Q: The target is the His-Xaa-Ser system protein HxsD from Burkholderiales, possibly just one domain: MTTTVRPLLSGNIRKGSMPEIRFDSTLYSADTIKRALYRMSDRLSADIQTGDGCFICTLHFLPGKSPESIAYDVANFRKEVLDQDLREKIRTETESVRNLILAHAFSKTGLIADEQVSAH

The starting antibody Fv has heavy (HC) and light (LC) chains, each numbered sequentially: VH: EVQLVESGGGLVQPGGSLRLSCAASGFTLSDYEIHWVRQAPGKGLEWVASISLAINLFSYADSVKGRFTISADTSKNTAYLQMNSLRAEDTAVYYCARDLTGVSSGPPSSGYLDYWGQGTLVTVSS VL: DIQMTQSPSSLSASVGDRVTITCRASQSIGNYLAWYQQKPGKAPKLLIYSATSLHSGVPSRFSGSRSGTDFTLTISSLQPEDFATYYCQQSYQFPGGTFGQGTKVEIK

Modelled complex:
Amino acid sequence: MTTTVRPLLSGNIRKGSMPEIRFDSTLYSADTIKRALYRMSDRLSADIQTGDGCFICTLHFLPGKSPESIAYDVANFRKEVLDQDLREKIRTETESVRNLILAHAFSKTGLIADEQVSAH
Amino acid sequence: EVQLVESGGGLVQPGGSLRLSCAASGFTLSDYEIHWVRQAPGKGLEWVASISLAINLFSYADSVKGRFTISADTSKNTAYLQMNSLRAEDTAVYYCARDLTGVSSGPPSSGYLDYWGQGTLVTVSS
Amino acid sequence: DIQMTQSPSSLSASVGDRVTITCRASQSIGNYLAWYQQKPGKAPKLLIYSATSLHSGVPSRFSGSRSGTDFTLTISSLQPEDFATYYCQQSYQFPGGTFGQGTKVEIK
Repeated sequence: MTTTVRPLLSGNIRKGSMPEIRFDSTLYSADTIKRALYRMSDRLSADIQTGDGCFICTLHFLPGKSPESIAYDVANFRKEVLDQDLREKIRTETESVRNLILAHAFSKTGLIADEQVSAH
Repeated sequence: EVQLVESGGGLVQPGGSLRLSCAASGFTLSDYEIHWVRQAPGKGLEWVASISLAINLFSYADSVKGRFTISADTSKNTAYLQMNSLRAEDTAVYYCARDLTGVSSGPPSSGYLDYWGQGTLVTVSS
Repeated sequence: DIQMTQSPSSLSASVGDRVTITCRASQSIGNYLAWYQQKPGKAPKLLIYSATSLHSGVPSRFSGSRSGTDFTLTISSLQPEDFATYYCQQSYQFPGGTFGQGTKVEIK
């Protein structure tokens, strides 16, 4: 691409072609998100903005990509974020990394492991 | 020699628009994340927006979302900040800056700004 | 949002003094912290990245350290050219990081 590069926005955004993903801003580092986007850079682009204790990641795909392919890429991006978050915690943590990761994952899914939470 | 040169600042009325340019030399723009940071007169630094072509990432501060658009033209090695619906609180010196991490050696890491331009003044007043 | 609180807001010191500036993050940010120097009328200059790493070309009298969420910039022997305002910046949380309010260092 030799011209101005930015996410394409028309005046009429197609439903499902620009999915939004909200991340708790206290749980994921910018480095984690950037590393996940790096792994996905051949498939999507992203706009990131803040809102209400989270950051909002709006994903953009090439025109003509099927809804099924978009859903697959969104799911893979979410998995990649979790994978990069785990890798960061391992790089910078000791034995306590497992408990921190479990608390974050379960609080986002609504599941809390008793032995991690009851120790407060 | 790495250089960033901003241009396009000036006096504009509230509700108006300006486009700032950040001409890069001494490095390939698409290899680095480019940031806009502003400083109101007598105040501290405020991050505004960033673009990474390498990871297709476009980021905006809450204070400018929906009004400002960051973009780049790789054939001119130049980044841009389109500023619409300008307000008095947007009055500042606007700097462009380069992220320390280039993509030539692997995935980017975040957010440290190793080279800055001289800044361009934007004044929004009646 | 992460808030970065610098202290002191200003200080005066003599050439040769050891100067310490502190930045406190409102939550854990790991080592995702930078220090910048800004002289009047000029753009900021990166001094320290990743909390403790000295950027290329920065004099060795500058150093950074971390204790939990408290970060320290130290100038071991203040020089006349170190008159400036110093900013910390977290780069842990989007969007793009948060700057502290600055610490002005004046030479007596």

A: All structures and binding effects here are computed rather than measured, and could be mistaken.

Q: What do HC F58V and LC Q93Y do together?

A: Predicted affinity falls. In CDR-H2, HC F58 rests against target V5, R6 and P7, and its backbone pairs with A46 and I48. In CDR-L3, LC Q93 hydrogen-bonds to the backbone of target S25. The candidate has no reliable pose, and neither mutation can be singled out.

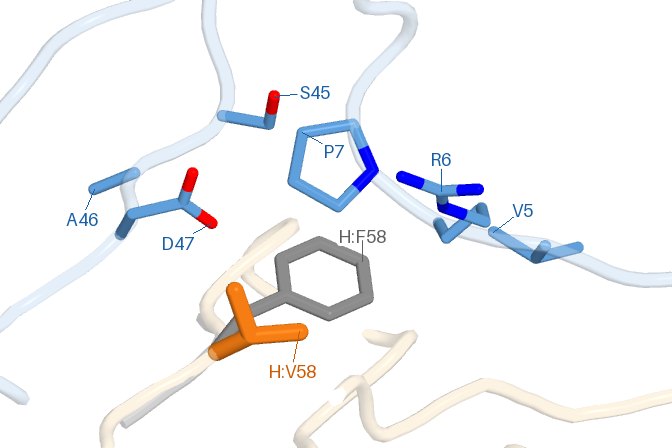
HC F58V laid onto the earlier pose near target V5–P7 and S45–D47, with the old side chain gray, the new orange and the target blue. Here and below, any dashes link polar atoms that lie close in one sampled model; the description keeps to bonds found in a majority of the models.

Q: What about HC P107L, in CDR-H3?

A: It is predicted to be very harmful. The proline only grazes target R35, and the leucine candidate has no dependable pose. Lost contact explains little; leucine may crowd the site or change the loop's shape.

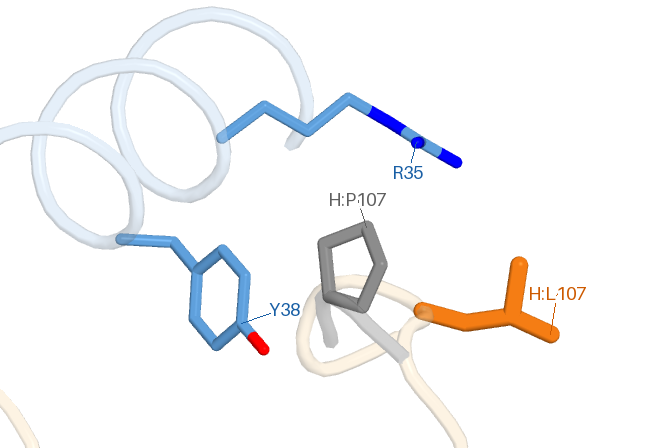
HC P107L laid onto the earlier pose near target R35 and Y38.

Q: And HC A54T with HC P108N?

A: Predicted affinity decreases sharply. HC A54 brushes target S41, while HC P108 lies against Y38. The candidate's placement is uncertain, so new contacts are unknown and either mutation could be responsible.

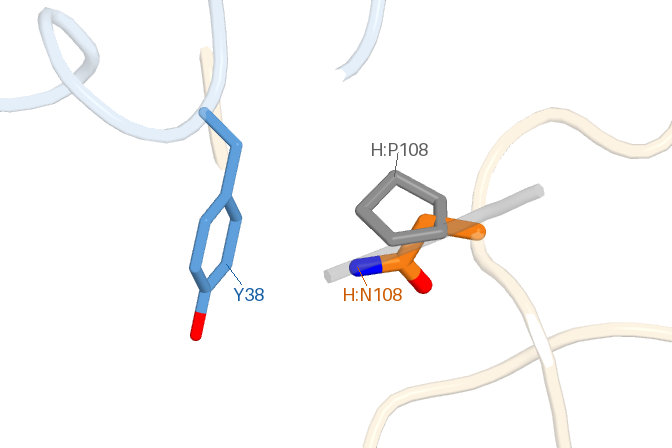
HC P108N laid onto the earlier pose near target Y38.

Q: How do HC L53F and HC S110K fare?

A: They are predicted to be harmless, with no clear gain. HC F53 touches target V5, as leucine does. HC S110 has no stable contact, whereas lysine forms a salt bridge with target D31. It also approaches the positive R35, which may cancel the benefit.

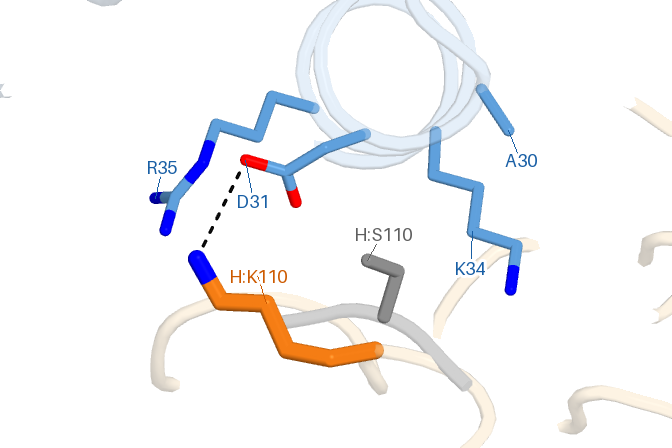
HC S110K beside target A30, D31, K34 and R35.

Q: What happens with HC F58R alone?

A: Predicted affinity rises, and this becomes the running best. Arginine keeps the backbone bonds to target A46 and I48, but trades the ring's packing on V5–P7 for a salt bridge with D47. The pose shifts, and HC L53 leaves target V5. A long, positive side chain plausibly suits this acidic spot on the strand.

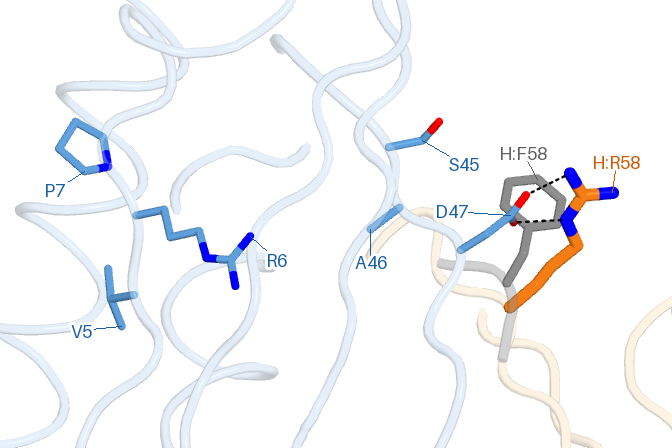
HC F58R beside target V5–P7 and S45–D47.

Q: And HC R58I from there?

A: That is far inferior by the score. Isoleucine retains the backbone pairing but loses the packing and salt bridge with target D47. HC Y60 also loses its backbone bond to target I48. New hydrogen bonds to Q49 and T26 apparently cannot compensate.

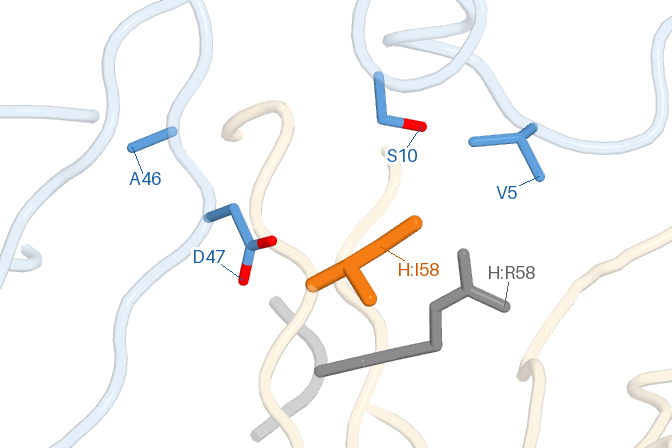
HC R58I beside target V5, S10, A46 and D47.

Q: What do LC Q93N and LC F94S do?

A: The pair is computed to be favorable and joins HC R58 in the running best. LC N93 loses glutamine's hydrogen bond to target S25. LC S94 touches T50, giving up the ring's packing on A30, I33, K34, I48 and F55. Meanwhile HC Y60 gains a bond to target Q49, and HC D62 reaches G51, though near the like-charged D52. Smaller CDR-L3 side chains may let the heavy chain settle along the strand.

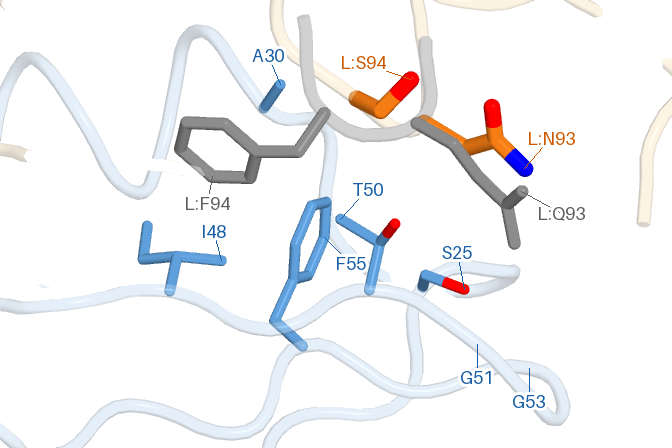
LC Q93N and F94S near target S25, A30, I48, T50 and F55.

Q: How about HC S52I with HC S109K?

A: Predicted affinity increases, so both are carried forward. HC I52 packs against target K34, where serine has no stable contact. HC K109 only skims D31, while serine skims D31 and R35. The pose moves: HC S110 gains a hydrogen bond to target D31, HC I55 trades K34 for S41, and HC N56 loses its bonds to S41 and A46. Isoleucine may suit K34's hydrocarbon stem, but the two effects cannot be separated.

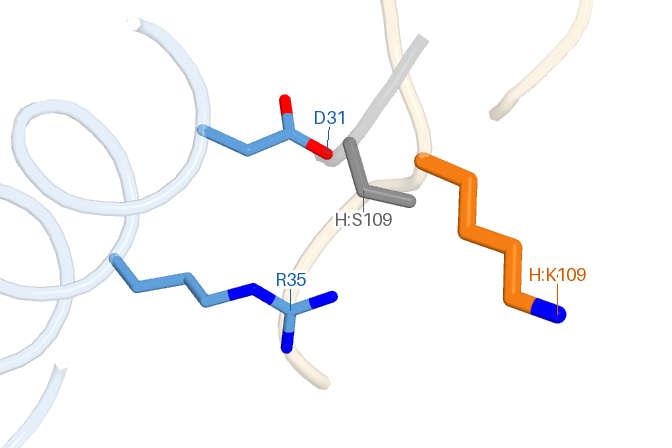
HC S109K beside target D31 and R35.

Q: What comes of HC S104T and HC P108L?

A: Predicted affinity is about unchanged, and the running best stands. A faint contact from HC S104 to target Y38 disappears, as does a backbone bond from HC P108 to R35. Neither new residue holds a contact, suggesting those interactions are dispensable here.

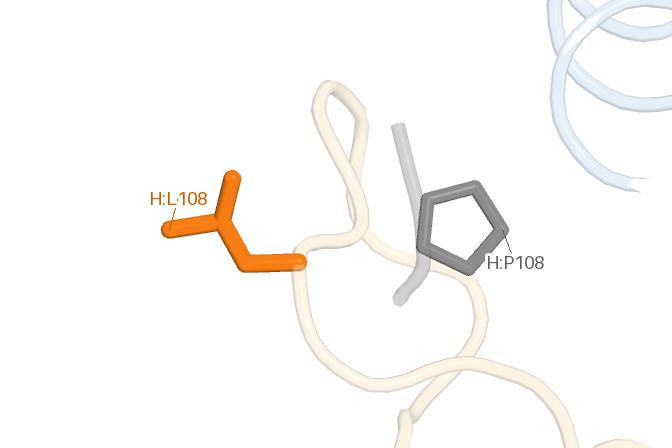
HC P108L, with the old binder laid onto the new pose and no target residue close enough to draw.

Q: And LC N93D with LC P95I?

A: The candidate is level by the score and is not kept. LC D93 still lies against target S25, and LC I95 against K34. Added hydrogen bonds from HC S59 to target I48 and HC D62 to T50 bring no evident advantage.

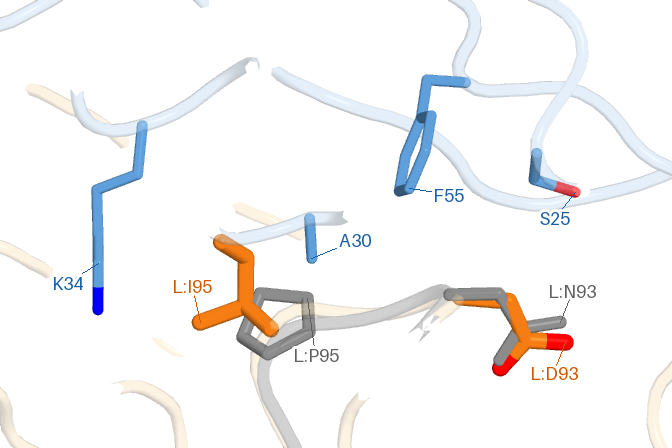
LC N93D and P95I near target S25, A30, K34 and F55.

Q: What is the effect of HC R58P and HC S59K?

A: Predicted affinity falls steeply. HC R58 pairs backbones with target A46 and I48, and HC S59 grazes I48. No trustworthy pose emerges for the candidate. Proline lacks the amide hydrogen used in strand pairing, a likely problem, though the lysine may also contribute.

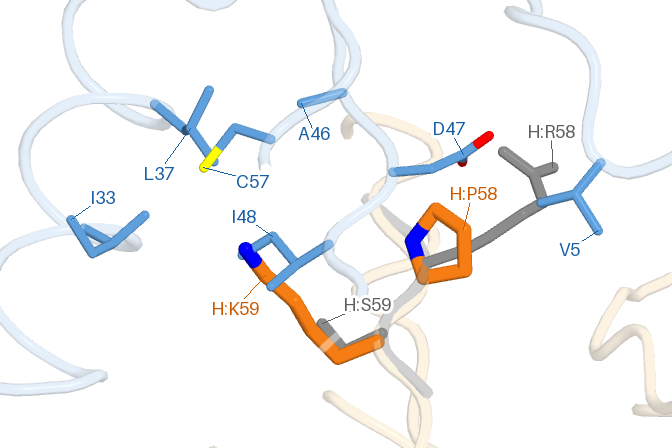
HC R58P and S59K laid onto the earlier pose near target I33, L37 and A46–I48.

Q: What about HC S105F and LC S91Y?

A: They are computed to be unfavorable. HC position 105 has no lasting contact before or after, and LC Y91 loses serine's light touch on target A30. LC Y92 gains a bond to the backbone of target L27. These contacts do not explain the decline.

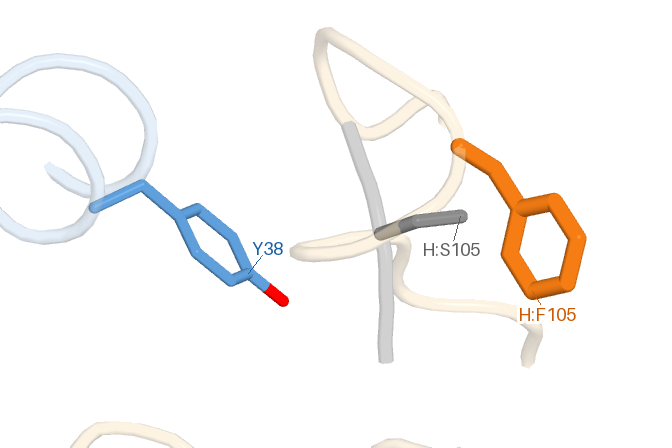
HC S105F near target Y38.

Q: How do HC P107G and HC S110A compare?

A: Predicted affinity holds about steady, so neither is kept. Alanine loses the hydrogen bonds from HC S110 to target D31 and K34, but the HC K109 backbone now bonds to both. The HC G107 backbone bonds to target R35, which proline only brushes. The loop seems able to reach this helix in more than one way.

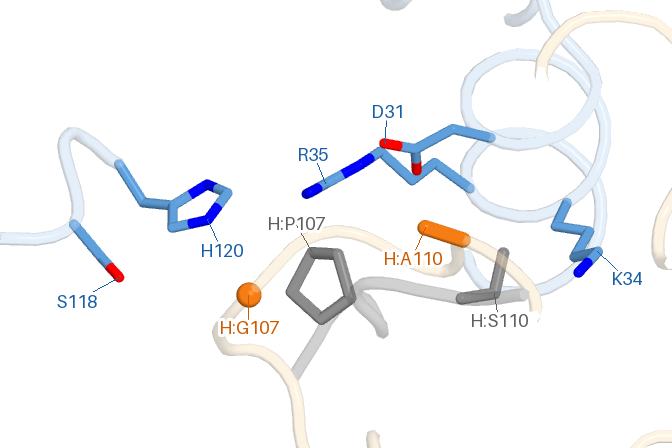
HC P107G and S110A near target D31, K34 and R35.

Q: And HC R58W?

A: It is predicted to be strongly harmful. Tryptophan keeps the backbone pairing and adds packing on target R6 and P7, while HC N56 regains its bond to A46. Arginine shows no stable D47 salt bridge in the current running best, so a lost bridge cannot explain this. Its charge or flexibility may still suit the site better than a ring.

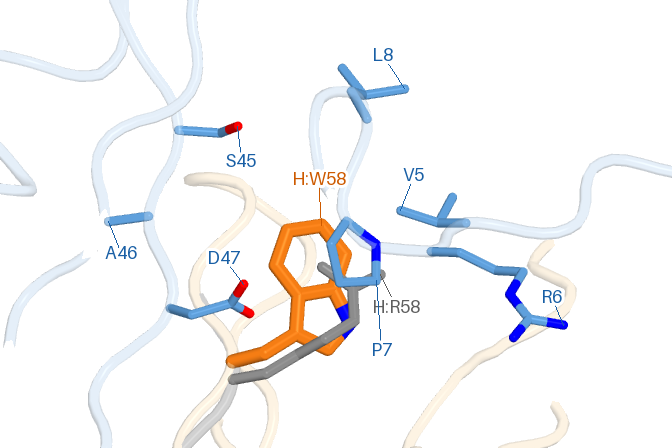
HC R58W beside target V5–L8 and S45–D47.

Q: What happens with LC N93Q and LC S94F?

A: Predicted affinity decreases. LC Q93 regains a hydrogen bond to target S25, and LC F94 adds F55 to serine's contact with T50. Despite those contacts, this reversal again suggests that the smaller pair fits better.

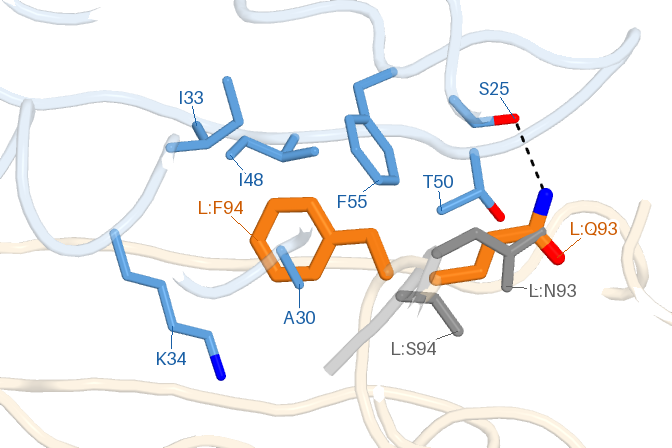
LC N93Q and S94F near target S25, A30, K34, T50 and F55.

Q: Which design is best overall?

A: The one with HC S52I, F58R and S109K plus LC Q93N and F94S. It is far superior to the start by the score, with a confidently modelled interface: VH: EVQLVESGGGLVQPGGSLRLSCAASGFTLSDYEIHWVRQAPGKGLEWVASIILAINLRSYADSVKGRFTISADTSKNTAYLQMNSLRAEDTAVYYCARDLTGVSSGPPKSGYLDYWGQGTLVTVSS VL: DIQMTQSPSSLSASVGDRVTITCRASQSIGNYLAWYQQKPGKAPKLLIYSATSLHSGVPSRFSGSRSGTDFTLTISSLQPEDFATYYCQQSYNSPGGTFGQGTKVEIK

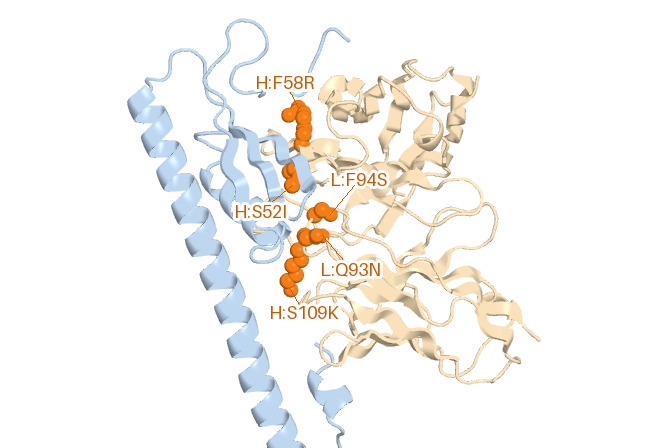
The final complex, with the target pale blue, the binder pale orange and side chains differing from the start as orange spheres.

Q: What does this target want from a binder?

A: The predictions favor backbone pairing from HC R58 and Y60 to the target strand at A46–T50, with arginine the best residue tried at HC 58. Beside it, aliphatic HC I55 and L57 cover target L37, Y38, A46 and I48. Target K34 takes a salt bridge from HC E33 and packing from HC I52 and LC P95.

Polar partners hold the start of that helix: HC S110 and LC Y32 bond to target D31, and the LC Y92 backbone to A30. HC K109 is favored alongside HC I52, as is the compact, polar pair LC N93 and S94.

The predictions argue against hydrophobic residues or proline at HC 58, leucine at HC 107, and the paired aromatics at HC 105 and LC 91. Extra contacts alone do not reliably raise predicted affinity.